# Side-chain swaps in a minibinder against a bacterial rhodanese-like protein

This site on a bacterial rhodanese-like domain-containing protein poses a mixed chemical problem: one binder must accommodate a nonpolar N-terminal segment, a loop with exposed backbone groups, and helices rich in charged side chains. The starting binder has 80 residues and meets the target with two helices. All structures and binding outcomes here are computed, not measured.

Target sequence: MKYLFLLLLTLNAFALDFTKDDLSIVKANFKSGKAVIIDTRSQREWNKGHVNGAKRYEVSDLKKLREKGELEKNIPKDKIIYTHCMAGYRAKRAAEILKERGYDVRPLKKGYPDLIKAGFPKK

Starting binder: DDEEEEEIIIILIILLIILIIILAILDKMGNYADKQIAKIFDGGEDDKEEKKKLSKLIDKLEKKRSKVQKAYNEVVSELQ

Here is the predicted structure of the unmutated complex.
Amino acid sequence: MKYLFLLLLTLNAFALDFTKDDLSIVKANFKSGKAVIIDTRSQREWNKGHVNGAKRYEVSDLKKLREKGELEKNIPKDKIIYTHCMAGYRAKRAAEILKERGYDVRPLKKGYPDLIKAGFPKK
Amino acid sequence: DDEEEEEIIIILIILLIILIIILAILDKMGNYADKQIAKIFDGGEDDKEEKKKLSKLIDKLEKKRSKVQKAYNEVVSELQ
Repeated sequence: MKYLFLLLLTLNAFALDFTKDDLSIVKANFKSGKAVIIDTRSQREWNKGHVNGAKRYEVSDLKKLREKGELEKNIPKDKIIYTHCMAGYRAKRAAEILKERGYDVRPLKKGYPDLIKAGFPKK
Repeated sequence: DDEEEEEIIIILIILLIILIIILAILDKMGNYADKQIAKIFDGGEDDKEEKKKLSKLIDKLEKKRSKVQKAYNEVVSELQ
């Protein structure tokens, strides 16, 4: 009972809202080095085009890093973390994992096409 | 009474398991819908209506996910 209860407590997730930072602020923070952009899309989506300089971590990748205790080794905790996907669902799930570990994570509702239209560098 | 308390704890744990399953289903549905927007984007510009439909579905799934998460957090709170 106690150990099952403790295990279930580790499944707590925070309710997060999408960031109100507009894309001009996001781009400024990204280009200045104050922020990291995490693309939470699949490898296949990434290969068709992504924001140049972004890092790719799916929700499953972040779960594995959390299990290994390696989030901070891979994702800098002293920076703003923006997550994005296509319409925000995956980005928000990813942000919940990072928020639980104390990151300043700001999930974007806007997706990859919106970032490219806003002039983020494409690769 | 200890027996009543144990029965309540068991019921709350069963409820948590059900809520976890519902969250997993909602996440699979939301991830799928989010990925479908990528296919529309790759397929061209004339899919505005389908993108709008998927975006509405994603918003509904996100709202439902939030409600289920809130219920989950309330049950966890009662077990503490």

Each round applies its swaps to the working design, the best binder so far, which changes only when a variant outranks it.

## Round 1: Lys35→Ala + Ala38→Gly

In the binder's first helix, Lys35 lies against the like-charged target Arg90, and Ala38 rests on target Glu45 and Met86. The pair is flagged for a predicted affinity gain and is carried forward. Both smaller residues only graze the target, and binder Asp27 gains a salt bridge to target Arg93, while binder Asp42 loses one to target Lys48. Relief of charge repulsion is plausible, although neither swap is isolated.

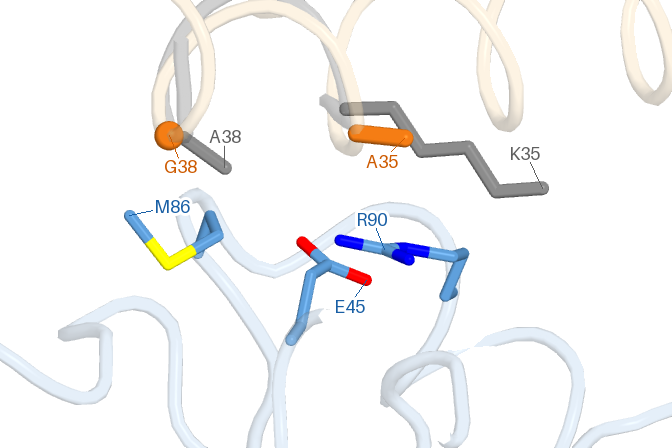
Lys35→Ala + Ala38→Gly near target Glu45, Met86 and Arg90, with old side chains gray, new ones orange and target residues blue. Each close-up shows one of several predicted models, with close polar atoms joined by dashes; the description keeps to bonds found in a majority of the models.

## Round 2: Leu26→Lys + Gln69→Ile

The Leu26 backbone hydrogen-bonds to target Tyr89, and Gln69, in the second helix, touches target Ala13. When these swaps enter the working design, predicted binding declines. Lys26 keeps the bond, and Ile69 spreads over target Ala13, Phe14 and Ala15. The contacts do not explain the loss, though added positive charge may suit this basic surface poorly.

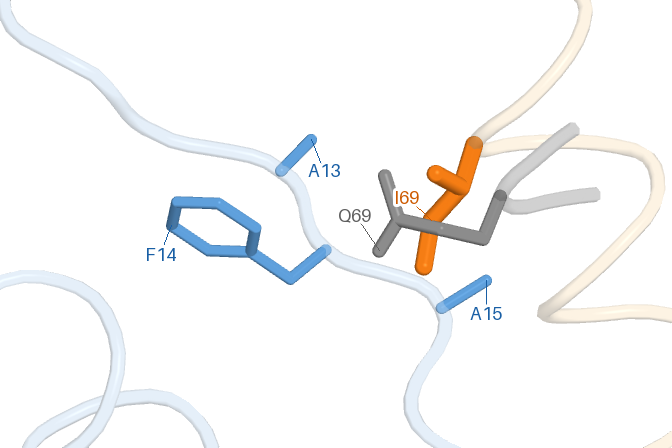
Gln69→Ile with target Ala13, Phe14 and Ala15.

## Round 3: Ile9→Arg + Asn73→Tyr

Binder Ile9 has no stable partner, while Asn73 hydrogen-bonds to the backbone of target Ala13. Benchmarked against the working design, the variant ranks about equally for predicted binding. The binder shifts, and neither new residue holds a contact, suggesting that the Asn73 bond is dispensable.

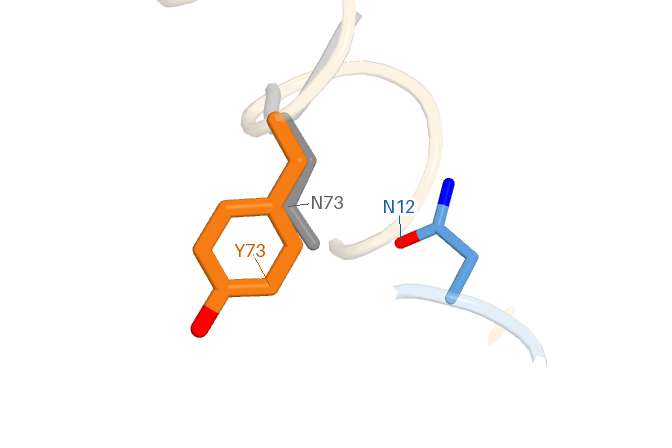
Asn73→Tyr near target Asn12, with the old binder laid onto the new pose.

## Round 4: Ser66→Phe + Asn73→Glu

Ser66 brushes target Lys92, and Asn73 bonds to the target Ala13 backbone. If we introduce both swaps, we expect looser binding. The new residues only skim the target around Ala15, and binder Asp27 loses its bridge to target Arg93. Polar contacts appear to be surrendered with little packing in return.

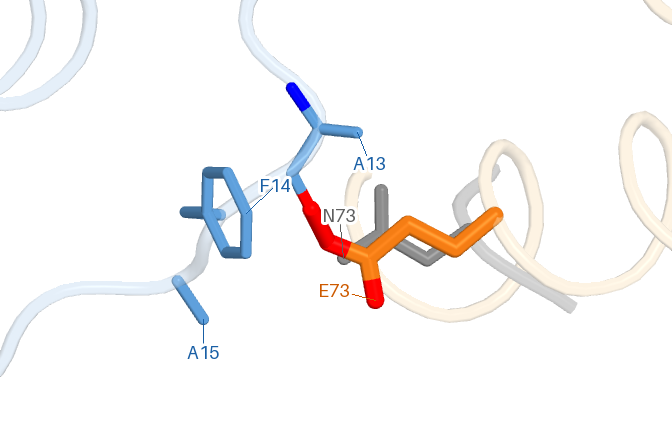
Asn73→Glu beside target Ala13, Phe14 and Ala15.

## Round 5: Arg65→Lys + Val76→Ala

Arg65 forms a salt bridge with target Glu96 and lies against target Arg93 despite their shared charge; Val76 grazes target Asn12. In terms of predicted binding, the variant is far inferior to the working design.

Lys65 keeps the bridge but not the packing, Ala76 remains peripheral, and binder Glu62 loses its bridge to target Arg93. Flat guanidinium groups can stack on one another, so arginine may supply a shape that lysine lacks.

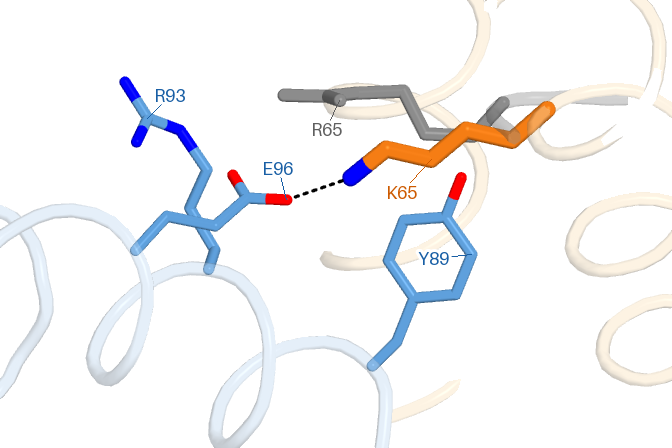
Arg65→Lys with target Tyr89, Arg93 and Glu96.

## Round 6: Leu26→Ile + Leu61→Tyr

Both leucines meet target Tyr89, Leu26 through a backbone hydrogen bond and Leu61 only lightly. The computed outcome is no real change in binding. Both replacements make marginal contact with that ring, and binder Asp27 trades its bridge to target Arg93 for packing on it. These edge positions seem tolerant of other bulky, uncharged residues.

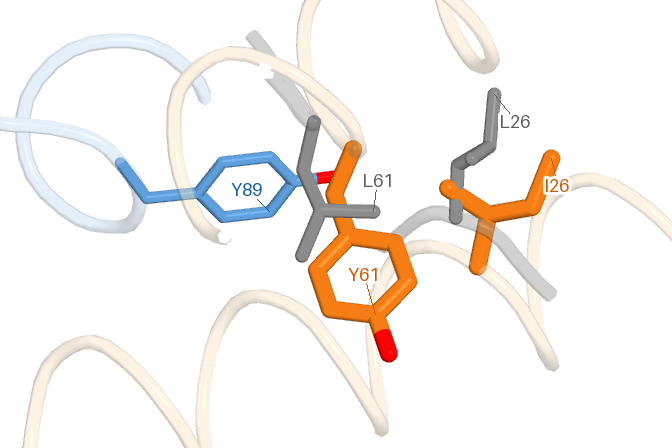
Leu26→Ile + Leu61→Tyr around target Tyr89.

## Round 7: Gly38→Ala + Arg65→Gln

Gly38 skims target Met86, while Arg65 engages target Arg93 and Glu96. This pair is flagged for a large predicted affinity loss. Ala38 recovers its original packing, and Gln65 hydrogen-bonds to target Arg93 but forms no bridge to Glu96. That missing bridge is a likely cost, though the reversal at position 38 may contribute.

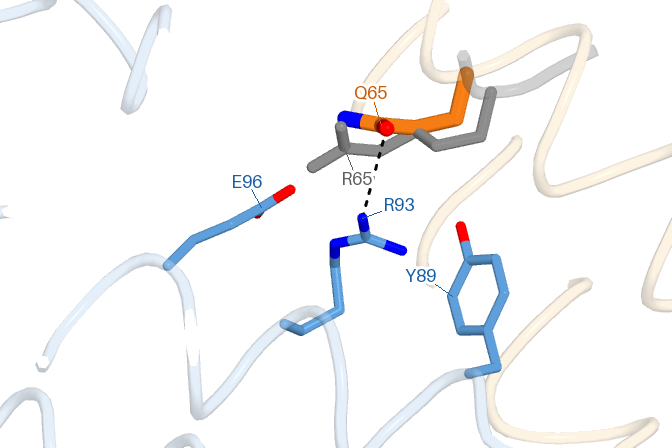
Arg65→Gln with target Tyr89, Arg93 and Glu96.

## Round 8: Arg65→Trp + Gln80→Ser

Arg65 spans target Arg93 and Glu96, whereas the binder's terminal Gln80 has no lasting contact. When the swaps are introduced, modelled binding declines. Trp65 lies on target Arg93 and hydrogen-bonds to Glu96, and Ser80 stays free. The indole may imitate arginine's flat face without replacing its charge.

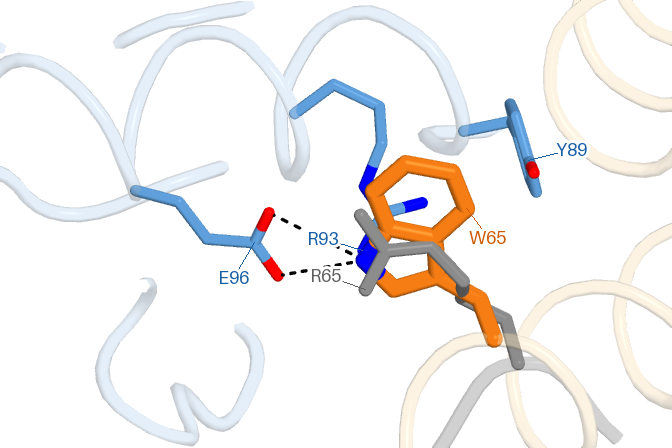
Arg65→Trp with target Tyr89, Arg93 and Glu96.

## Round 9: Gly30→Ile + Arg65→Asp

Gly30 just reaches target Tyr89, and Arg65 pairs with target Glu96. Against the working design, the variant ranks far lower for predicted binding. No reliable pose emerges, so new contacts cannot be read. Aspartate could repel target Glu96, and isoleucine could crowd Tyr89.

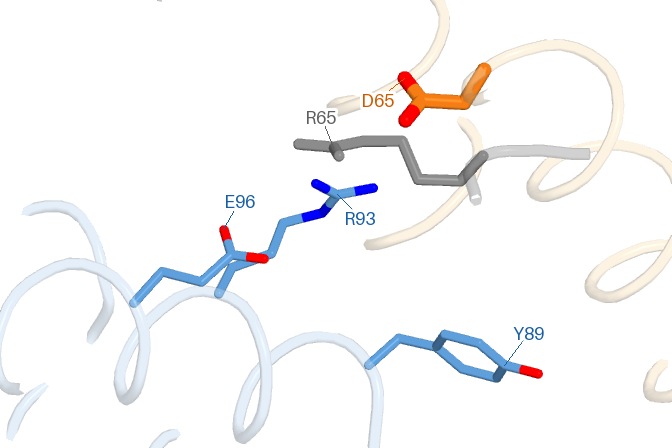
Arg65→Asp with target Tyr89, Arg93 and Glu96.

## Round 10: Ile58→Tyr + Glu62→Leu

Ile58 sits on target Ala87 and Tyr89; Glu62 touches the same tyrosine and bridges to target Lys92 and Arg93. If we make both swaps, we expect much looser binding.

Tyr58 hydrogen-bonds to the target backbone from Ala87 to Tyr89, and Leu62 contacts target Phe18 and Tyr89, while binder Leu62's new packing comes without salt bridges. Binder Ile37 also leaves target Met86. Either the bulkier residue at the loop or the lost bridges could be responsible.

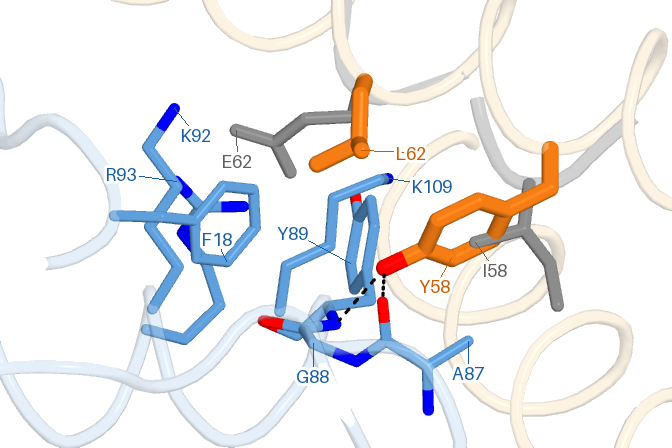
Ile58→Tyr + Glu62→Leu with target Phe18, Ala87, Gly88 and Tyr89.

## Round 11: Ile37→Gln + Glu62→Arg

Ile37 rests on target Met86, and Glu62 pairs with target Lys92 and Arg93. For predicted binding, the variant is on par with the working design. In a shifted pose, Gln37 keeps its contact, and Arg62 bonds to the target Ala87 backbone beside the like-charged Lys109. Tolerance of a charge reversal suggests that the Glu62 bridges are not essential.

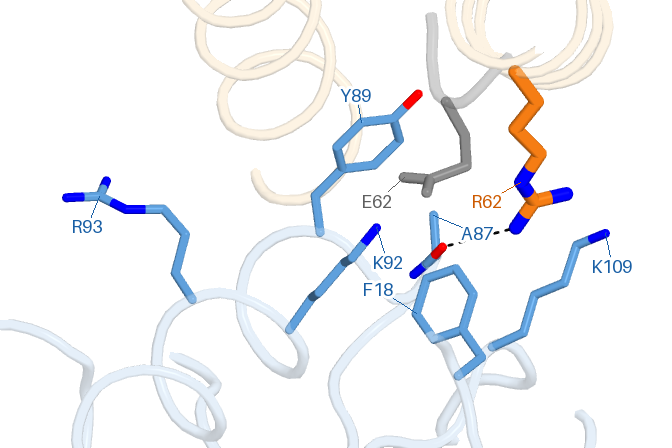
Glu62→Arg with target Ala87, Lys92, Arg93 and Lys109.

## Round 12: Leu26→Ile + Asp34→Ser

Leu26 bonds through its backbone to target Tyr89. Asp34 hydrogen-bonds to the target backbone from Met86 to Tyr89 and forms a salt bridge with target Arg90. The predicted outcome is a large loss of binding, with no dependable pose. Since Leu26→Ile is tolerated in round 6, suspicion falls on serine, probably too short and neutral to replace a carboxylate cradled by backbone amides.

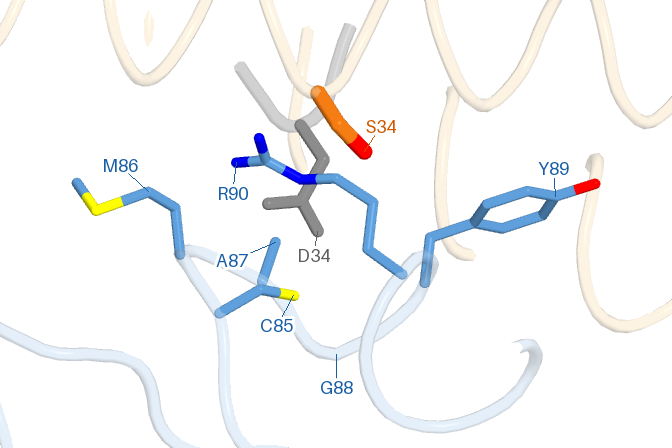
Asp34→Ser with target Cys85 through Arg90.

## Round 13: Glu62→Leu + Tyr72→Gln

Glu62 bridges to target Lys92 and Arg93, and Tyr72 leans on target Leu11. The pair is flagged for a predicted affinity gain and joins the working design.

Leu62 nestles against target Phe18, Tyr89 and Lys109, Gln72 grazes target Ala13, and binder Asn31 gains a hydrogen bond to target Arg93. Leucine plausibly suits these aromatic neighbours, which would implicate Ile58→Tyr in round 10, but Gln72 may share the credit here.

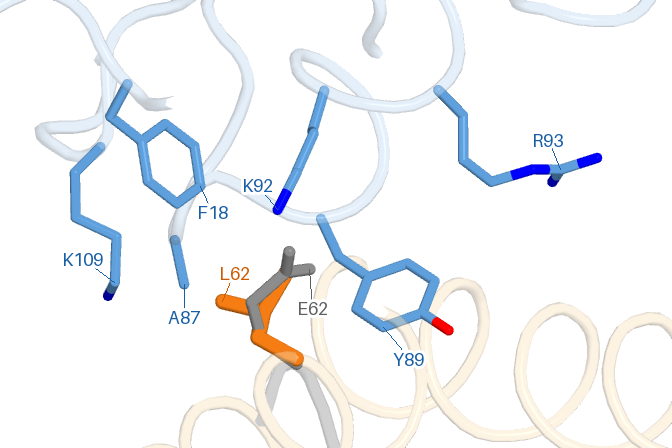
Glu62→Leu with target Phe18, Tyr89, Lys92, Arg93 and Lys109.

## Round 14: Leu26→Val + Asp27→Asn

Leu26 and Asp27 both hydrogen-bond to target Tyr89, and Asp27 also bridges to target Arg93. When these swaps are made, predicted binding holds steady. Both hydrogen bonds survive, and Asn27 still lies against the arginine. Size and hydrogen bonding may matter more than charge at position 27.

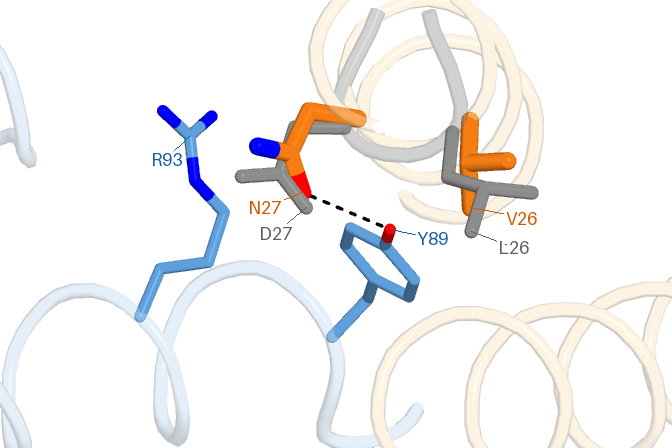
Leu26→Val + Asp27→Asn with target Tyr89 and Arg93.

## Round 15: Asp27→Glu + Gln80→Met

Asp27 engages target Tyr89 and Arg93, and Gln80 now touches target Leu9. Compared with the working design, the variant ranks far lower for computed binding.

Glu27 bridges to target Lys63 and Arg93 but gives up Tyr89, and binder Asn31 loses its hydrogen bond. Met80 covers target Phe5, Leu8 and Leu9. The longer acid may disturb the central polar network, although a cost from methionine cannot be excluded.

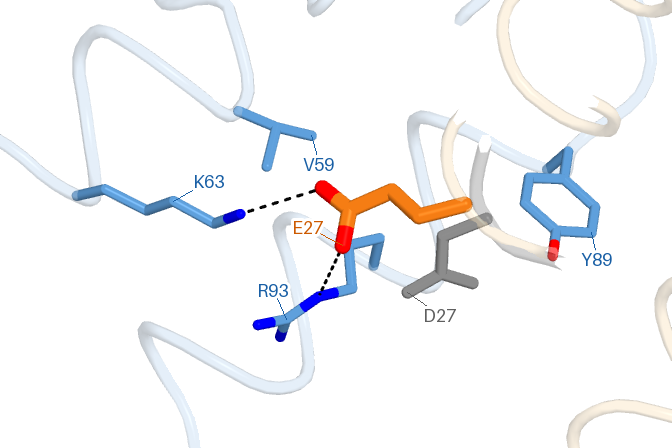
Asp27→Glu with target Val59, Lys63, Tyr89 and Arg93.

## Round 16: Asn31→His + Arg65→Phe

Asn31 touches target Arg90 and bonds to Arg93; Arg65 now rests on target Tyr89 while bridging to Glu96. If we introduce this pair, we expect looser binding. His31 retains only the packing, and Phe65 lies on target Arg93. Each swap removes a polar interaction, and either loss could explain the decline.

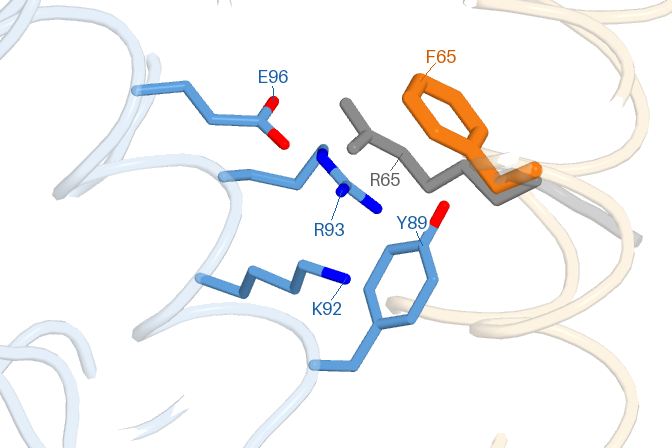
Arg65→Phe with target Tyr89, Lys92, Arg93 and Glu96.

## Round 17: Leu26→Arg + Gln72→Ser

Leu26 holds its backbone bond to target Tyr89, and Gln72 brushes target Ala13. In terms of modelled binding, the variant is inferior to the working design. The pose moves, Arg26 loses the bond, and Ser72 meets target Leu8. As in round 2, a cation at position 26 may be unwelcome, though neither round tests it alone.

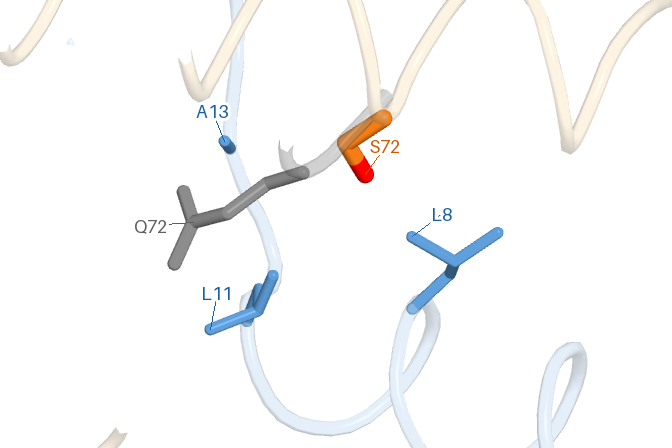
Gln72→Ser with target Leu8, Leu11 and Ala13.

## Round 18: Ile37→Leu + Lys39→Glu

Ile37 contacts target Met86, while Lys39 has no steady partner. The predicted outcome is a gain in binding, and both swaps are kept. Leu37 preserves the methionine contact, and Glu39 forms salt bridges with target Arg44 and Lys48. Matching this basic patch is the likelier cause, although leucine may also help.

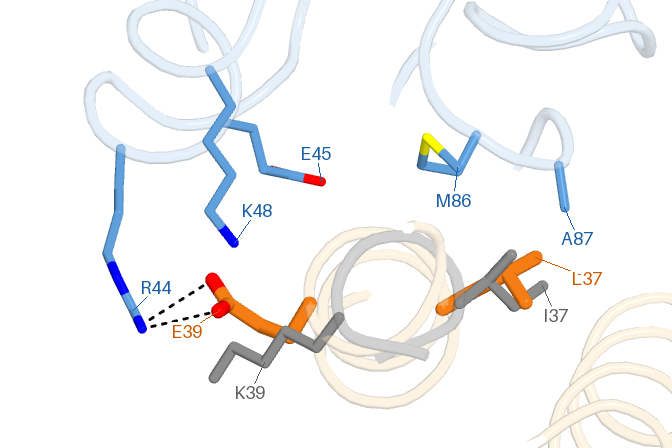
Ile37→Leu + Lys39→Glu with target Arg44, Lys48 and Met86.

## Round 19: Asp27→Glu + Asp34→Leu

Asp27 holds target Tyr89 and Arg93, while Asp34 sits within the target segment from Cys85 to Arg90. The pair is flagged for a large predicted affinity loss, and the binder cannot be placed with confidence. Leucine's side chain cannot accept the loop's hydrogen bonds, a probable cause, but Asp27→Glu also accompanies the steep fall in round 15.

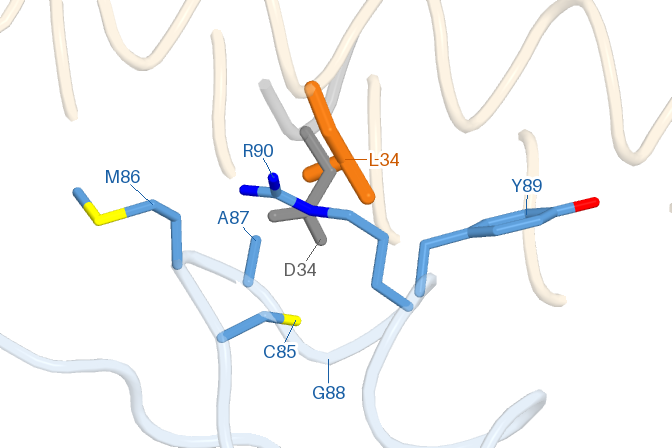
Asp34→Leu with target Cys85 through Arg90, the variant laid onto the earlier design's pose.

## The final design and what the target favors

The best design comes from round 18 and carries Lys35→Ala + Ile37→Leu + Ala38→Gly + Lys39→Glu + Glu62→Leu + Tyr72→Gln. It ranks far above the start for predicted binding, with a confidently modelled interface.

Final binder: DDEEEEEIIIILIILLIILIIILAILDKMGNYADAQLGEIFDGGEDDKEEKKKLSKLIDKLLKKRSKVQKAQNEVVSELQ

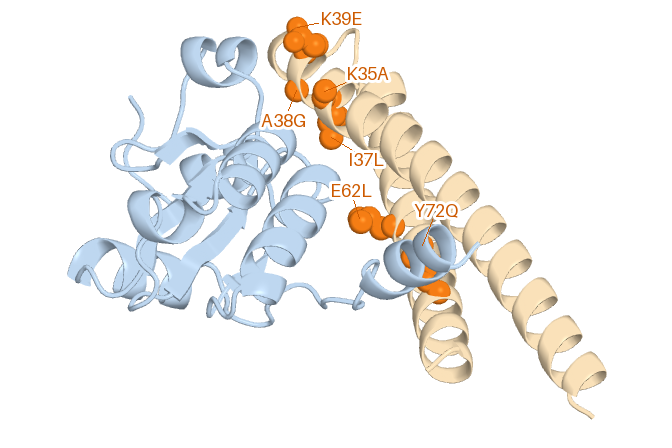
The final complex, with the target pale blue, the binder pale orange and side chains that differ from the start as orange spheres.

The predictions favor an interface centred on binder Asp34, whose carboxylate meets the target backbone from Met86 to Tyr89 and the charge of Arg90. They also favor arginine at binder position 65, pairing with target Glu96, and a short polar residue, aspartate or asparagine, at 27 against target Tyr89 and Arg93, supported by binder Asn31.

Around this core, the preferred binder has small residues at 35 and 38, glutamate at 39 facing target Arg44 and Lys48, and aliphatic side chains at 37, 58 and 62 against target Met86, Ala87, Tyr89 and Phe18. Because swaps come in pairs, these assignments remain inferences. The predictions disfavor replacing binder Asp34 or Arg65, lengthening the acid at 27, placing cations at 26 or 35, and putting tyrosine at 58, even where such variants gain new contacts.